# Shaping a minibinder against a PemK-like toxin

The target is a PemK-like, MazF-like toxin from a type II toxin-antitoxin system of Actinomycetes. Its binding site spans strands and neighboring loops, mixing tryptophans with acidic and basic side chains.

Target sequence: MLDLVRRTGTETGTRTGTRTGTRSTAPDVQYRPRDDDAADPGEIVWAWVPYDEGDGRGKDRPVLVIGRRGTDLLGLMLSSQDHDRDAADEARHGRVWTDLGTGAWDARGRPSEVRLDRLLHLAPGDVRREGAALDRARFDRVVAEARRVQGW

Starting minibinder, 91 residues: MSEQEQEDEQDFLERFFRQYRRLQRRIRQLQRQGGSERELRRAIRYLRELRNYVERELIRGGNRRVFNDPEFRRRIYELLRQIDRFLRELQ

Predicted starting complex, target first:
Amino acid sequence: MLDLVRRTGTETGTRTGTRTGTRSTAPDVQYRPRDDDAADPGEIVWAWVPYDEGDGRGKDRPVLVIGRRGTDLLGLMLSSQDHDRDAADEARHGRVWTDLGTGAWDARGRPSEVRLDRLLHLAPGDVRREGAALDRARFDRVVAEARRVQGW
Amino acid sequence: MSEQEQEDEQDFLERFFRQYRRLQRRIRQLQRQGGSERELRRAIRYLRELRNYVERELIRGGNRRVFNDPEFRRRIYELLRQIDRFLRELQ
């Protein structure tokens, strides 16, 4: 069935609800930082992010919240360009970063990169907030880039 | 622990302390300026979120290797006590 092929690669449905399944698996992305009890899309929070190796190591990083799935937050991790001693390793492993610039999430004013190829799933209790938010223009650019890299 | 793991652990702990100090300074600034009550309540809420996060990590040990280090756990306990003292001062 071509719809099944599209479900594994792209879009469009059958005579049933299968077309919505492809679109419903994409992250629900919406810019709406708000003053409420939970982190919202557009907000930058802190979380422990495991390294790709999955061996129990990781690093505490800023994370741009881009959406939700159920009760989980969906996000993209940030890194300071000055602190990323693994830049060459990142490129060799095919990881995709783009420049984000500066903002309230870095007290030292250092520019950040955001990782486009890895979507994080975070429980709301596993993040820490300081109230930093990304402006809509940069948010929209980053989401559009991530969408292209990950194929949503 | 390797040198990589020691550096990551120190960064993680220092991040908690930095976040606490930034929130503490923000709260004190808002109190002095007679700023928006909403902004003050929000900053205090973020500090309580940090405090609760730190307490959960201390109690449960976490899945991360860094939380199994006794020295790291002792320093986390000290941070929790500093936050609690500051929150009591705000009452």

The target's strands supply W46, W48, K59 and D60, while its loops carry D35, D37 and the stretch from G125 to G131. The binder meets them mainly with helices 1 and 2.

All structures and binding outcomes here are computed rather than measured. Each design is compared with the reference, the best design so far.

## Where the helices meet the strands and loops

Does the pair Y46R and E49Y damage the interface? Yes, predicted binding suffers badly. In the starting design, binder Y46 rests against target R129, E130 and G131, and binder E49 forms a salt bridge with R129. The variant cannot be placed reliably, so its contacts are unknown. Losing both the ring's packing and the complementary charge from helix 2 is a plausible cause.

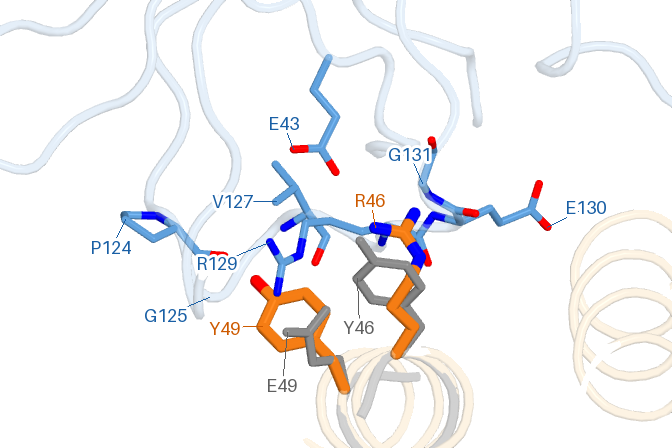
Y46R and E49Y overlaid on the earlier pose near target R129, E130 and G131, with old side chains gray, new ones orange and target residues blue. The close-ups each come from a single predicted structure, whose polar contacts are dashed; a bond that most other predictions lack is treated as absent in the text.

Is R15S with E57T favorable or unfavorable for binding? Favorable, in the prediction. On helix 1, R15 lies against target W46 but close to the similarly charged R110, whereas S15 hydrogen-bonds to target D60. On helix 2, E57 sits near the target's acidic D126, whereas T57 makes no consistent contact. Both replacements may ease repulsion, and this design becomes the reference.

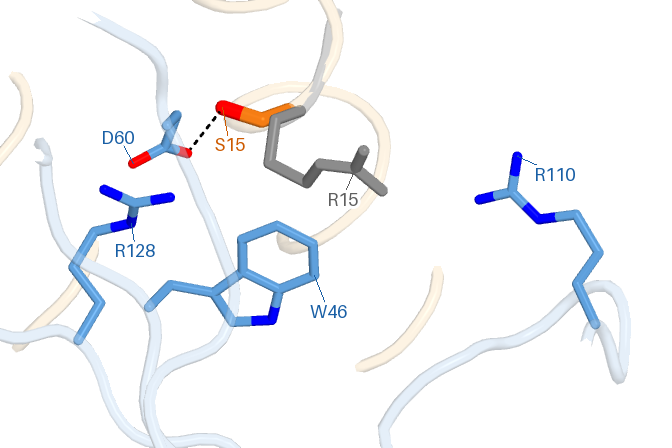
R15S beside target W46, D60, R110 and R128.

Would a design with E49Y and L50Y bind less well than the reference? Yes, it is predicted to bind far less well. Binder E49 pairs with target R129, and L50 just grazes target R128. With the tyrosines, no dependable arrangement emerges. They remove a charge and may crowd the loop, though their effects cannot be separated.

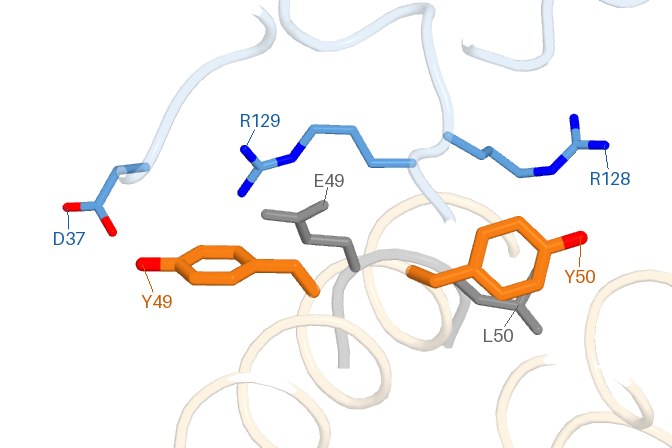
E49Y and L50Y overlaid on the earlier pose, with target D37, R128 and R129.

Any binding penalty from S15R alone? Yes, a penalty is predicted. Arginine trades serine's hydrogen bond to target D60 for a salt bridge and regains target W46. The binder also shifts, pairing its D8 with target K59 while its E5 leaves target R57. The longer side chain may fit this arrangement poorly despite its attractive contacts, and S15 stays.

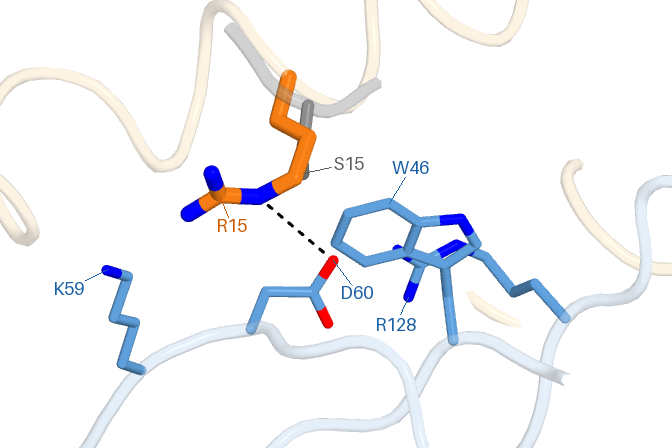
S15R among target W46, K59, D60 and R128.

Does Q19A harm the interface? Yes, modelled binding falls sharply. Binder Q19, on helix 1, hydrogen-bonds to target R128 and the backbone of R129, and leans on E130. Alanine's side chain cannot make those bonds, and the binder adopts a different pose with A19 against target W48 and D60. Glutamine seems to hold this particular reference in position.

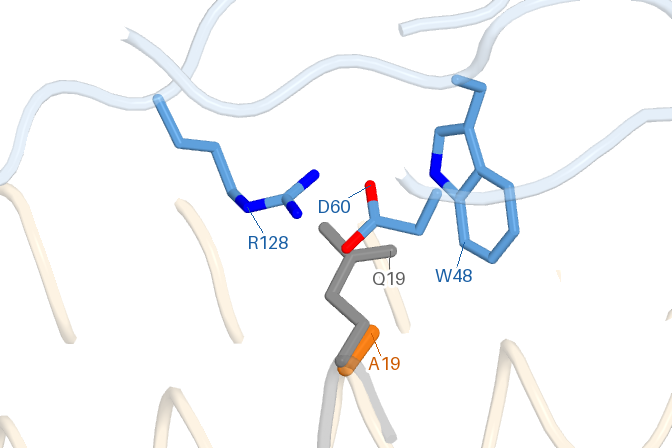
Q19A with the old binder overlaid on the new pose, near target W48, D60 and R128.

Is F16N good or bad for binding? Very good, according to the prediction. Binder F16, on helix 1, only packs against target R128, while N16 hydrogen-bonds to both R128 and D60. A small amide that donates and accepts hydrogen bonds probably suits this charged spot better than a phenyl ring. As the pose shifts, binder D8 and D11 pair with target K59, and binder Q19 gives up its hydrogen bonds. This is the new reference.

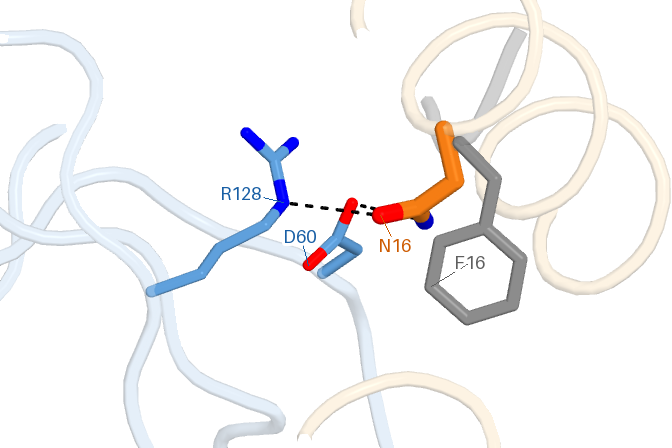
F16N with target D60 and R128.

## The tryptophans and their charged surroundings

Would S15R together with N63L weaken binding? No, it is expected to strengthen it. Binder R15 again meets target W46 and D60, replacing serine's hydrogen bonds to D60 and R128. In a binder loop, N63 has no stable partner, but L63 settles against target W48. Since S15R alone hurts in the earlier setting, this hydrophobic contact is a tempting explanation, although N16 may also change how arginine fits. Both replacements carry forward.

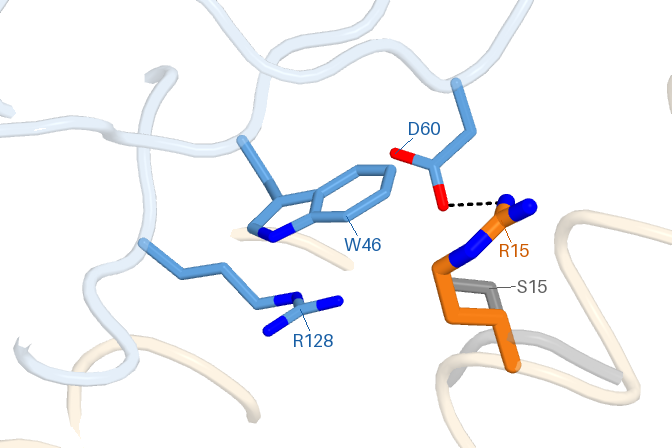
S15R next to target W46, D60 and R128.

Is there a cost to F12L with E49Q? Yes, a large predicted one. Binder L12 touches target W48 and D60, as F12 does. Binder Q49 still contacts target R129 and reaches the backbone of D37, but lacks glutamate's salt bridge and backbone hydrogen bond with R129. The missing charge is a likely contributor, though the lost ring may matter too.

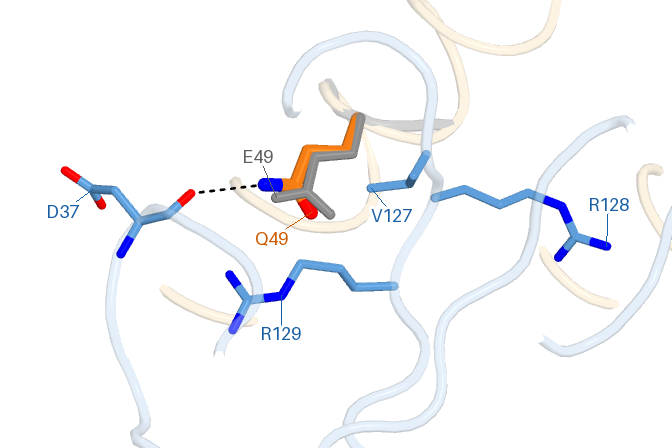
E49Q among target D37, V127, R128 and R129.

Does E5D damage the interface? No, predicted binding holds about level. Near the start of helix 1, E5 lies against target R57, and D5 keeps that contact while adding a salt bridge. The extra pairing brings no clear benefit, perhaps because it is peripheral, so the reference keeps E5.

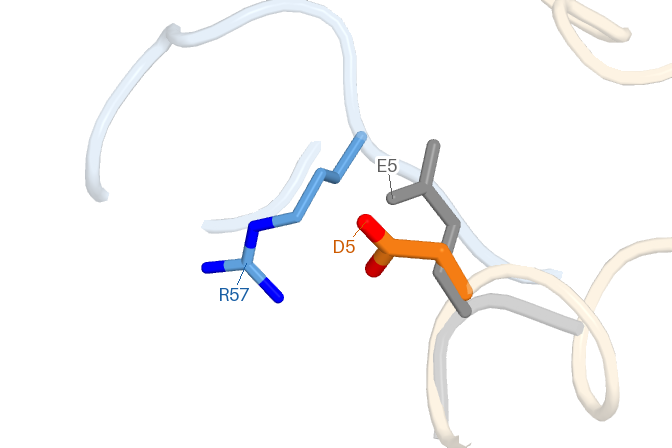
E5D beside target R57.

Is R42K favorable or unfavorable? Neither; it looks neutral in the model. On helix 2, R42 forms a salt bridge with target D35, while K42 simply rests against it. Lysine preserves the positive charge, which may be enough with binder R38 and R45 also facing this acidic loop. The reference is unchanged.

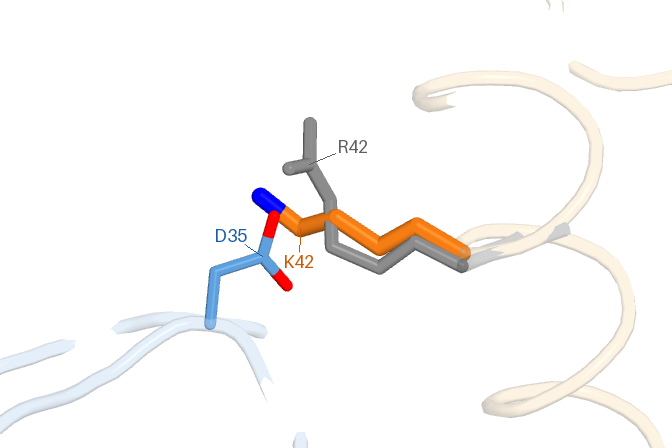
R42K beside target D35.

Would the R15Y and L63Y design bind less well? Yes, computed binding is much weaker. Binder Y15 stays on target W46 but loses arginine's salt bridge to D60. Binder Y63 keeps leucine's contact with target W48, also touches K59 and hydrogen-bonds to the backbone of D60. Added bulk may be the trouble, since the earlier S15 does well without that salt bridge.

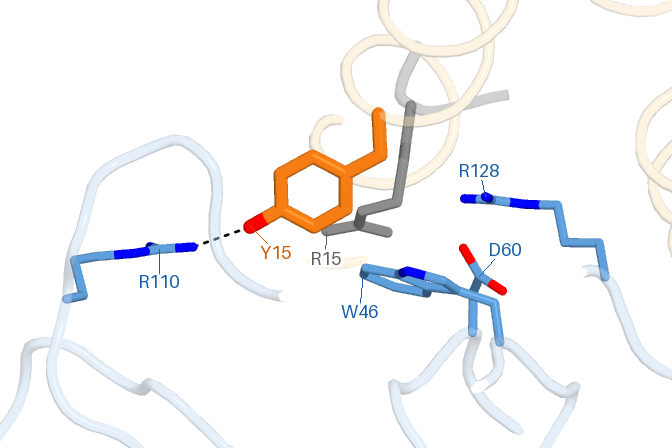
R15Y near target W46, D60, R110 and R128.

## Alongside target R128

Any penalty from Q19A with L50A? None is predicted, and no bonus either, so the reference stands. Binder Q19 packs against target R128 and E130, and binder L50 against R128; the alanines only brush those partners. Q19 may matter less now because its hydrogen bonds are already gone and binder N16 holds R128.

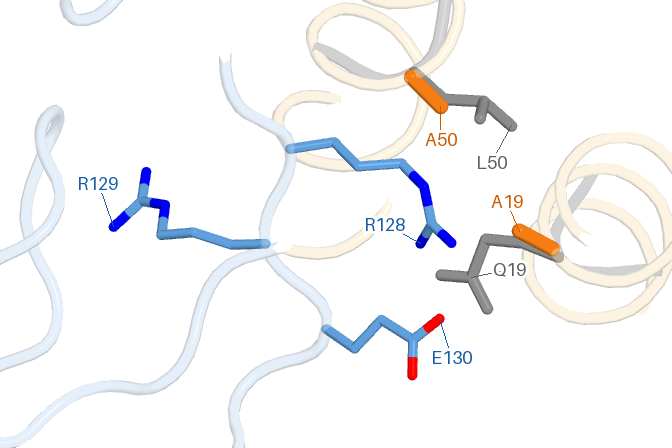
Q19A and L50A facing target R128, R129 and E130.

Does Q19A combined with Y77R hurt the interface? Yes, binding is expected to suffer. Binder A19 again only skims target R128 and E130, and position 77, on helix 4, has no lasting target contact as either residue. Elsewhere, binder L63 leaves target W48 as binder F67 meets it. The previous design suggests an indirect effect of Y77R, but the contacts do not settle this.

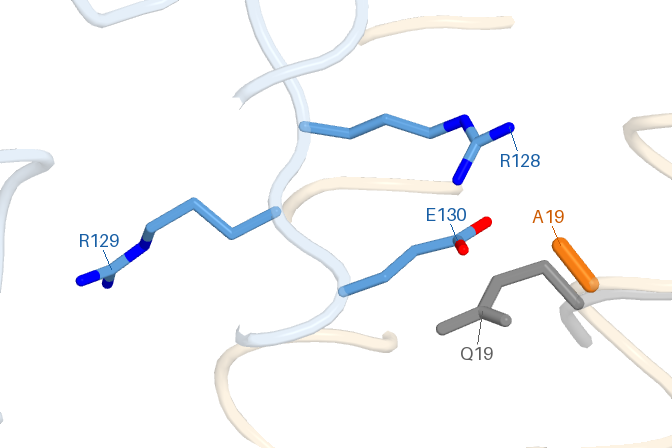
Q19A near target R128, R129 and E130.

## The rim and the aromatic center

Do Q4E and G62P help or hinder binding? Together they are predicted to hinder it. Binder Q4 lightly touches target Y51 and R57, while E4 has no regular partner. Binder P62 rests on target W48 and G56, where glycine hardly reaches W48. Proline may restrict the backbone unhelpfully, but the cause is unclear.

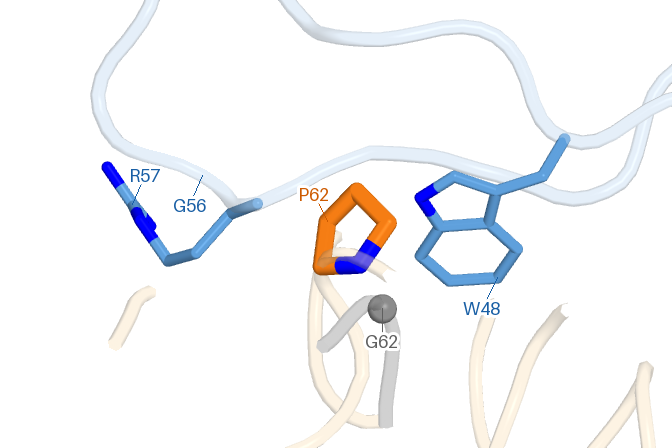
G62P beside target W48, G56 and R57.

Would E5Q with F12M bind less well than the reference? Yes, less well in the model. Binder Q5 loses glutamate's charge and most of its contact with target R57. Binder M12 still meets target W48 and D60, while binder Y53 slips off target W46. Weaker attraction or the loss of phenylalanine's flat ring could be responsible.

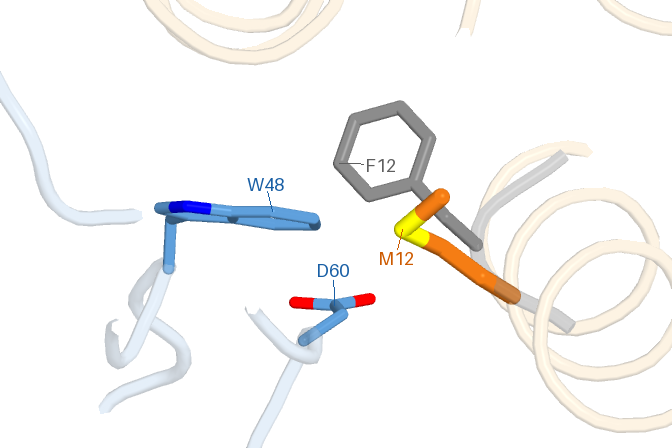
F12M against target W48 and D60.

Any binding cost from Y46N with Y53R? Yes, a heavy one is predicted. Binder Y46 covers the target loop from R129 to G131. Binder Y53 nestles between the target's strands and its D126 to R128 stretch, hydrogen-bonding to D60 and the backbones of A47 and W48. The variant has no trustworthy placement, plausibly because neither new side chain reproduces tyrosine's packing.

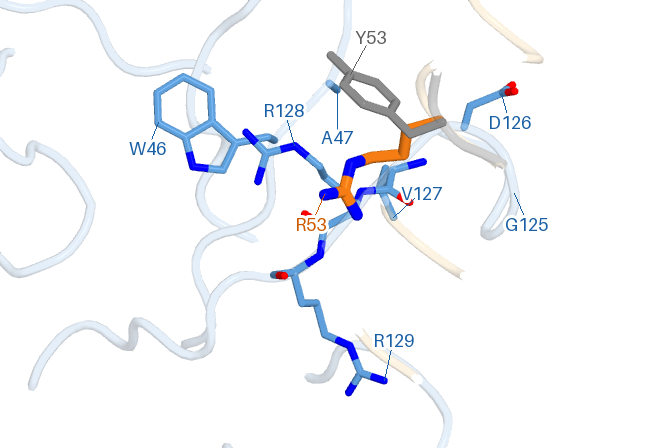
Y53R overlaid on the earlier pose, near target W46, A47, D126, V127 and R128.

## The whole interface

The best design is the one formed by adding S15R and N63L. With position 15 back to arginine, it differs from the start by F16N, E57T and N63L, and is predicted to bind far better.

Final sequence: MSEQEQEDEQDFLERNFRQYRRLQRRIRQLQRQGGSERELRRAIRYLRELRNYVERTLIRGGLRRVFNDPEFRRRIYELLRQIDRFLRELQ

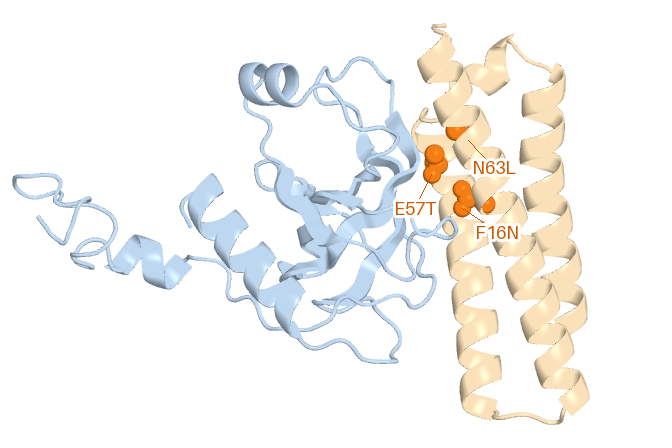
The final complex, with the target pale blue, the binder pale orange and side chains that differ from the start as orange spheres.

The predictions most clearly favor a small polar amide at binder position 16, linking target D60 and R128. They also favor an acid at 49 facing target R129, aromatic rings at 12, 46 and 53, and neutral T57 and hydrophobic L63 against target W48, though this evidence comes from paired replacements.

Other binder positions depend on context. Serine beats arginine at 15 alongside F16, yet arginine works with N16 and L63, and Q19 matters most while it makes hydrogen bonds. Positions 5 and 42 tolerate the charge-preserving replacements tried.

The models argue against combinations that remove the charge at binder position 49, strip helix 2 of its tyrosines, or put bulky rings at both 15 and 63. Extra contacts alone do not ensure better predicted binding to this target.